# Fitting a helical minibinder to a Catenulispora carrier domain

The site on this target, a carrier domain-containing protein from Catenulispora, mixes greasy side chains with basic ones on a largely helical surface. Covering the former pays by shielding them from water, but covering the latter is costly unless they gain polar partners. The binder, 89 residues long, approaches with its first and third helices.

Target sequence: MPDVNVSVRTPAEDLTEPAALADRVAAVFGKRLDVPDYGPDDDFFGRGGSSFLAALCVADLKKAGLTLAIQDVFLAKTPRAVAERIAAPQKVR

Starting binder: SEAAELLSIMKDFLEVVEDLAKEFKGSDELDKLIKKIERIISDFEKSGDAGSYKKARKDIEKVGDDLQKIIMKRAEAEDKKRKKKRKNQ

All structures here are predicted, and every binding outcome is computed from them rather than measured. Each mutant is compared with the baseline, the best design up to that point.

## I to E at position 9

If the binder is given I to E at position 9, it is predicted to bind far better. In helix 1, I9 rests against target F52 and L56. E9 keeps the L56 contact and forms a salt bridge with target R32. Glutamate probably suits this border because its carbon stem can pack while its tip pairs with a charge. This mutant becomes the baseline.

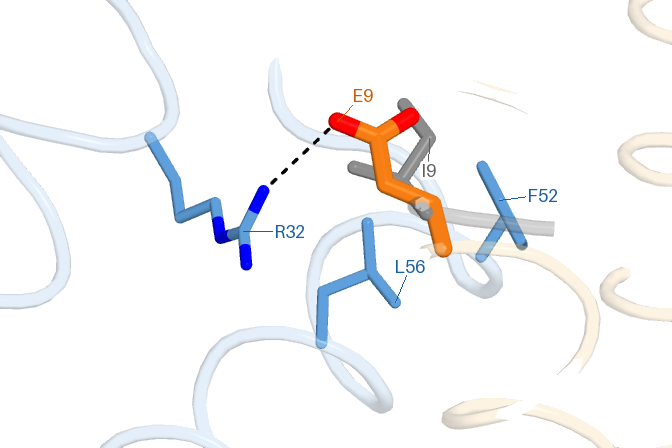
I to E at position 9 beside target R32, F52 and L56, with the old side chain gray, the new one orange and target residues blue. Dashes in these pictures mark polar contacts in a single prediction; the discussion ignores those that don't recur across predictions.

## E to R at position 9, D to A at position 19

These replacements both modify helix 1, and predicted affinity falls sharply. R9 packs against target F52 and L56 but puts a positive charge beside R32, where the salt bridge was. A19 loses the bridge that D19 makes with target K62. Repulsion and lost pairing plausibly both contribute, in unknown shares. The baseline stays.

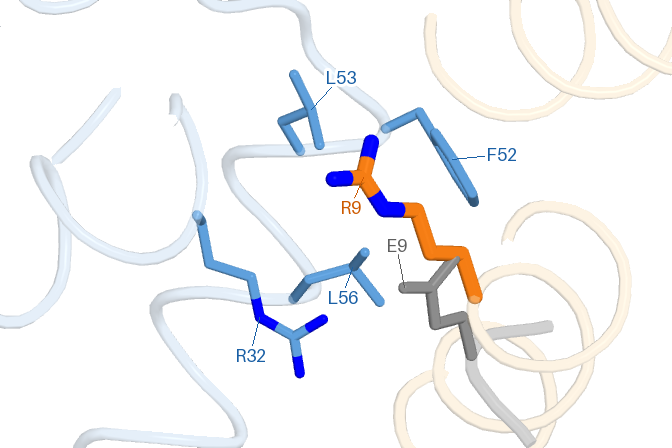
E to R at position 9, with target R32, F52, L53 and L56.

## G to A at position 64, Q to S at position 68

Here two helix 3 replacements are examined, and predicted binding is essentially unaffected. A64 settles against target S51 and F52, which glycine only grazes. S68 still touches target F74 but loses glutamine's hydrogen bond to S51, while binder D65 gains one. These shifts may offset each other, and neither replacement is kept.

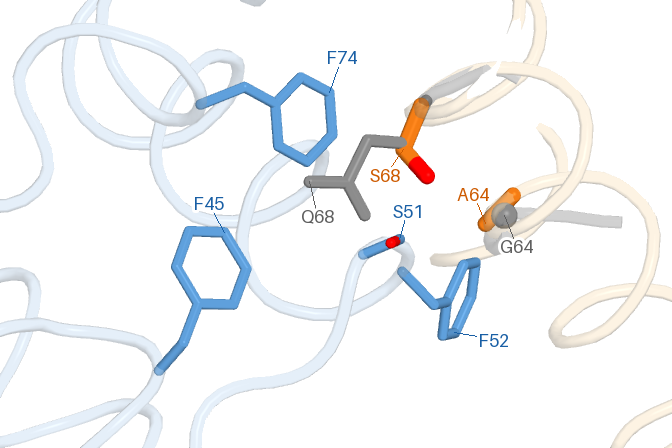
G to A at position 64 and Q to S at position 68, with target F45, S51, F52 and F74.

## D to L at position 65

This mutant shows no real change in computed affinity. Aspartate and leucine alike only brush target S51 from helix 3, so the new hydrophobic side chain seems to find little to bury. D65 stays.

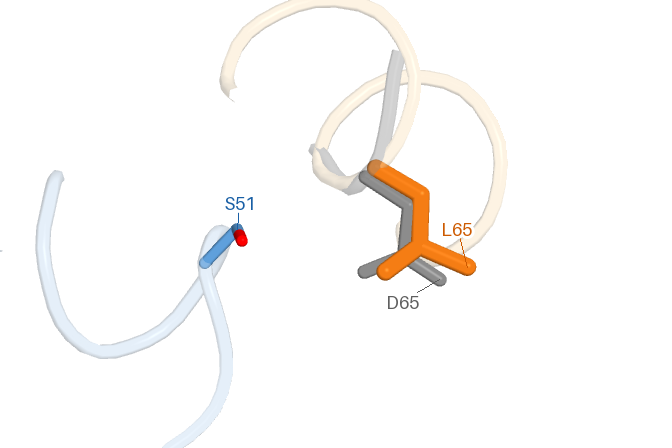
D to L at position 65, with target S51.

## M to K at position 72, K to N at position 85

Given these replacements, the binder is expected to bind about as before. In helix 3, M72 leans on target L75, whereas K72 has no lasting contact. Position 85 stays clear of the target with either residue. The methionine contact appears dispensable, and the baseline is unchanged.

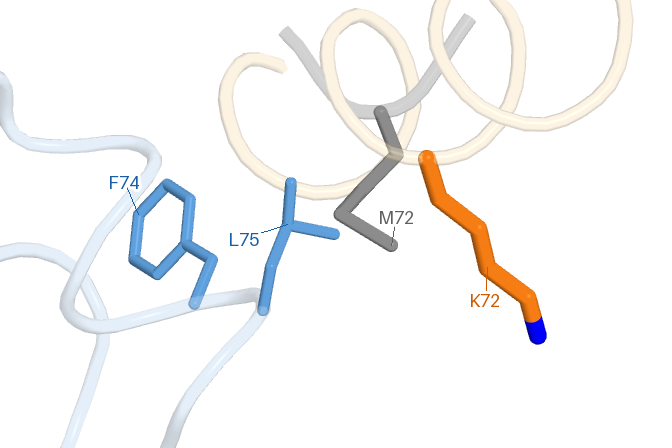
M to K at position 72, with target F74 and L75.

## V to I at position 16, E to D at position 78

With this pair, predicted affinity holds steady. In helix 1, V16 touches target A55 and A59, and the larger I16 also reaches V58 and I70. Position 78, in helix 3, has no stable contact either way. Extra packing need not improve a design, and neither replacement is retained.

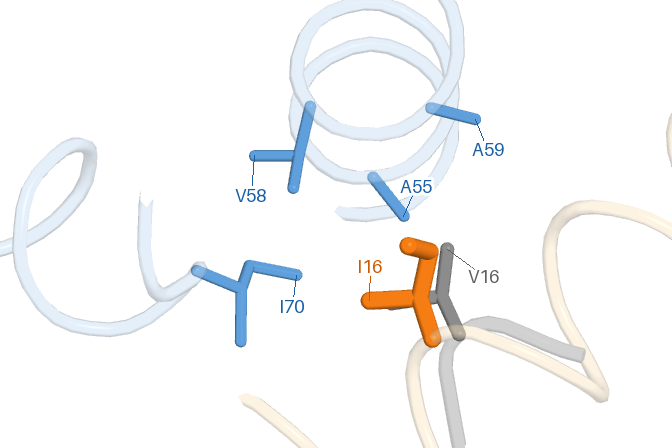
V to I at position 16, with target A55, V58, A59 and I70.

## Q to M at position 68

Here methionine is examined at position 68, and modelled binding barely moves. It keeps the contact with target F74 and trades the hydrogen bond to S51 for packing against F45. Glutamine, serine and methionine all touch F74, which may explain the tolerance here. Q68 remains.

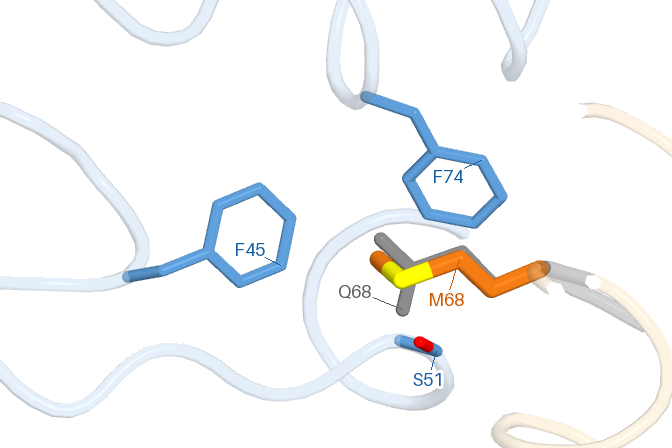
Q to M at position 68, with target F45, S51 and F74.

## F to L at position 13, E to D at position 61

This double mutant gives a loss in predicted affinity. In helix 1, F13 spans target F52 and A55, while L13 reaches only F52. In helix 3, E61 lies against F52, which the shorter D61 scarcely meets. Thinner coverage of this patch is a plausible cause, though neither replacement is tested alone. Both are dropped.

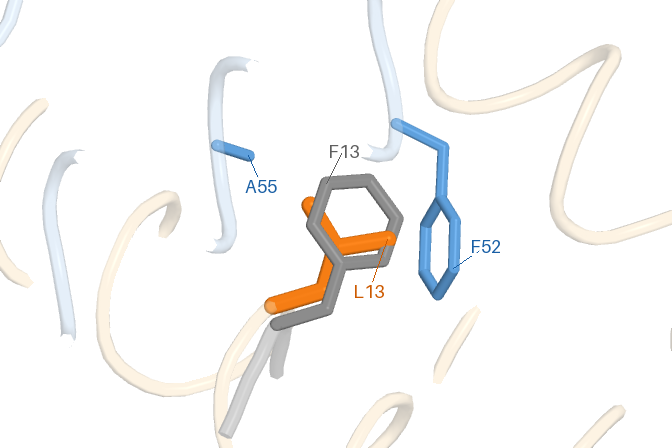
F to L at position 13, with target F52 and A55.

## E to D at position 78

Given this replacement alone, the binder is predicted to bind no differently. Neither acid holds a contact with the target, so shortening the side chain has little to disturb. This agrees with the earlier pairing with I16, and E78 stays.

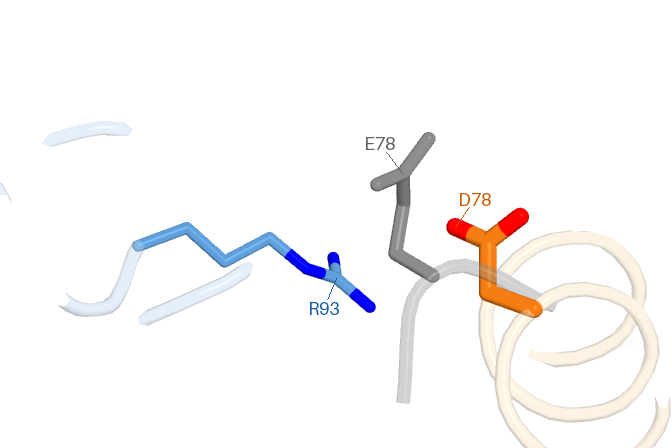
E to D at position 78, with target R93.

## I to W at position 60

Tryptophan enters helix 3 at position 60, and predicted affinity falls steeply. Both I60 and W60 pack against target F52, so the contacts alone do not explain the drop. The bulky indole may crowd the interface or the binder's own core. I60 stays.

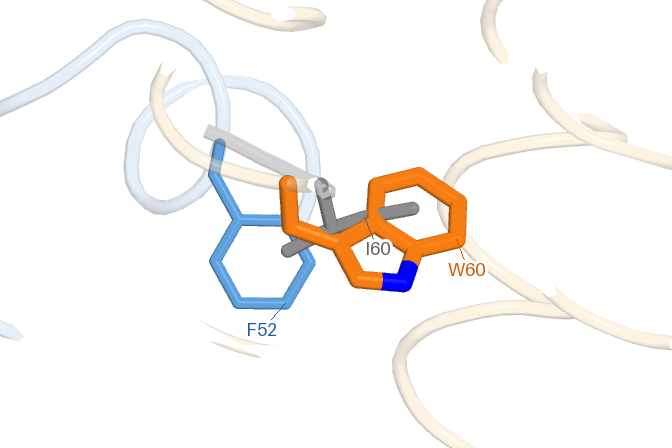
I to W at position 60, with target F52.

## E to K at position 23

Here a charge reversal in helix 1 is examined, and computed binding is about the same. E23 only skims target R93, while K23 rests against target A69. Unlike E9, this glutamate has no salt bridge to lose, which may explain the indifference. The baseline stands.

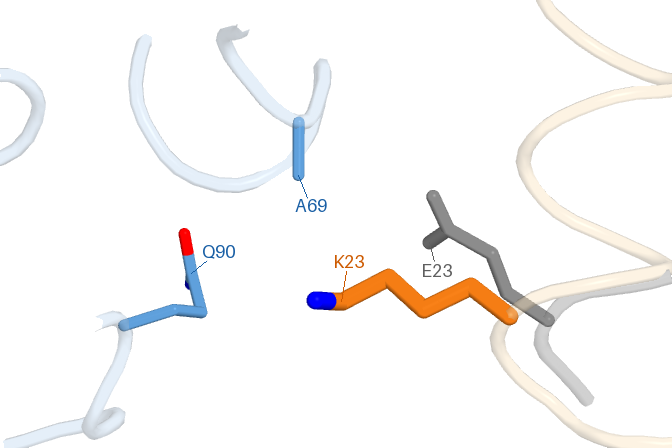
E to K at position 23, with target A69 and Q90.

## L to H at position 67

This helix 3 mutant shows a large loss in predicted affinity. L67 lightly touches target I70, and H67 brushes S51, A55, I70 and F74 without packing firmly. Elsewhere, binder E9 loses its salt bridge to target R32 and binder D12 gains one, while binder Q68 and I71 pick up packing on target S51 and I70, respectively. A polar ring in these greasy surroundings may shift the whole fit. L67 is kept.

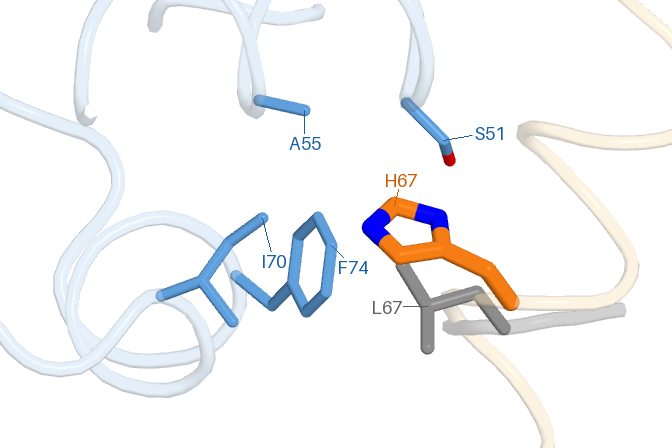
L to H at position 67, with target S51, A55, I70 and F74.

## I to N at position 71, R to S at position 82

If the binder receives these helix 3 replacements, it is predicted to bind worse. N71 touches target Q71 and F74, as I71 does, and position 82 has no stable contact either way. Binder M72 slips off target L75, while binder F24 and L67 gain target Q71 and F74, respectively. An amide may suit the F74 ring less than isoleucine does, but the replacements are not separated. Neither is kept.

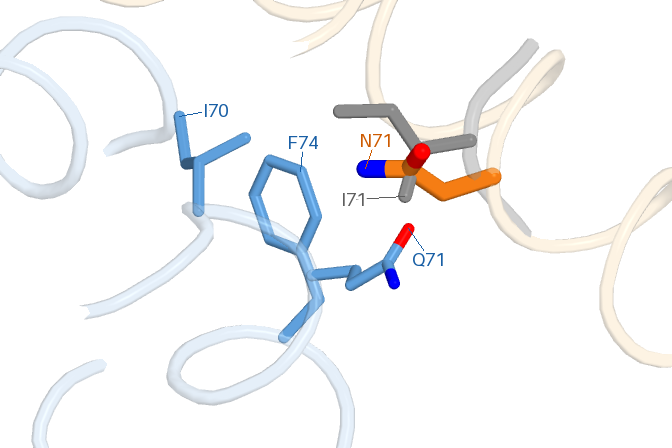
I to N at position 71, with target I70, Q71 and F74.

## L to Y at position 6, K to R at position 81

With these two replacements, predicted affinity rises. In helix 1, L6 makes no lasting contact, but Y6 reaches target F52. Position 81, in helix 3, remains off the interface, and binder Q68 loses its hydrogen bond to target S51. The new aromatic packing is the likelier explanation, although no mutant isolates it. Both replacements enter the baseline.

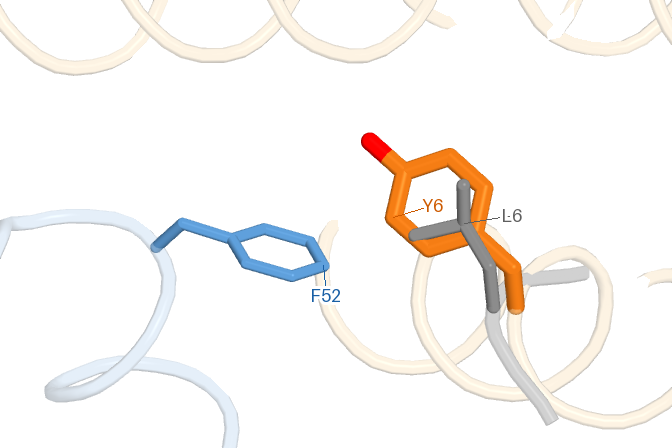
L to Y at position 6, with target F52.

## E to Q at position 23

Here the charge at position 23 is removed, and predicted binding is little affected. In the current baseline, E23 hydrogen-bonds to target Q71, and Q23 does likewise. As with lysine earlier, a negative charge seems unnecessary here. E23 is retained.

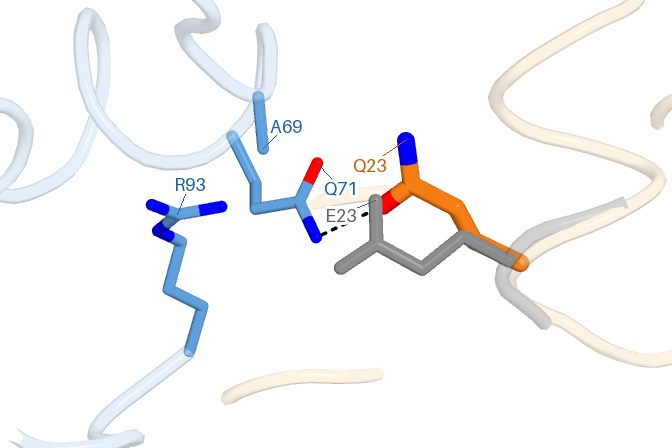
E to Q at position 23, with target A69, Q71 and R93.

## A to L at position 75

This helix 3 mutant shows no appreciable change in computed affinity. Binder A75 touches target L75, and leucine extends the contact to target Q71. Meanwhile binder M72 loses target L75, and binder E9 loses a contact it has in this baseline with target F52. Gains and losses may cancel, and A75 stays.

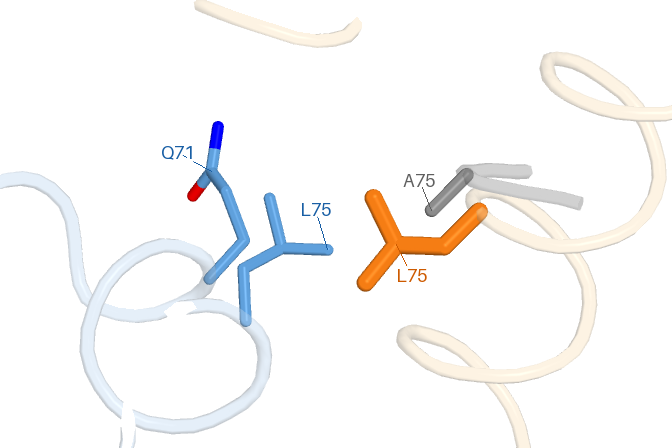
A to L at position 75, with target Q71 and L75.

## The final design

The best design carries L to Y at position 6, I to E at position 9 and K to R at position 81. It is predicted to bind far better than the starting binder, and its interface is modelled with confidence.

Final binder: SEAAEYLSEMKDFLEVVEDLAKEFKGSDELDKLIKKIERIISDFEKSGDAGSYKKARKDIEKVGDDLQKIIMKRAEAEDKRRKKKRKNQ

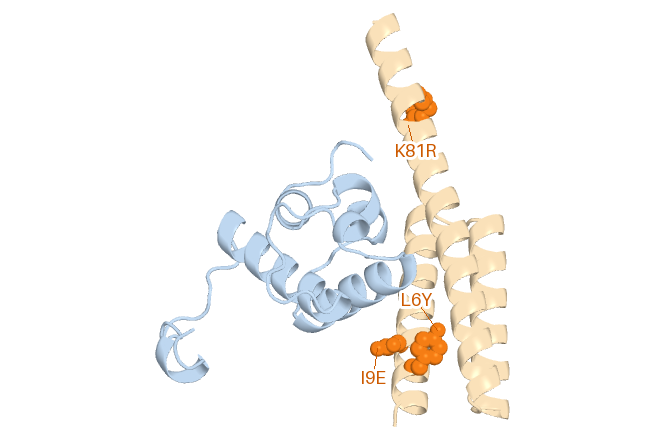
The final complex, with the target pale blue, the binder pale orange and side chains that differ from the start as orange spheres.

## What this target wants

The predictions favor close hydrophobic packing bordered by acidic residues. Binder Y6, F13 and I60 gather around target F52, suggesting aromatics at positions 6 and 13 and a compact aliphatic at 60. Binder V16 and L20 cover target I70, while binder Q68 and I71 meet target F74. Along helix 1, E9 pairs with target R32, D12 with K63, and E15 and D19 with K62. Glutamate at position 9 has the clearest support, because it improves the prediction on its own.

The predictions disfavor tryptophan at binder position 60 and histidine at 67. Paired replacements also warn, less specifically, against arginine at 9 with alanine at 19, shorter side chains at 13 and 61, and asparagine at 71 with serine at 82. Positions 23, 65, 68, 75 and 78 tolerate the replacements tried, and extra contact there brings no predicted gain.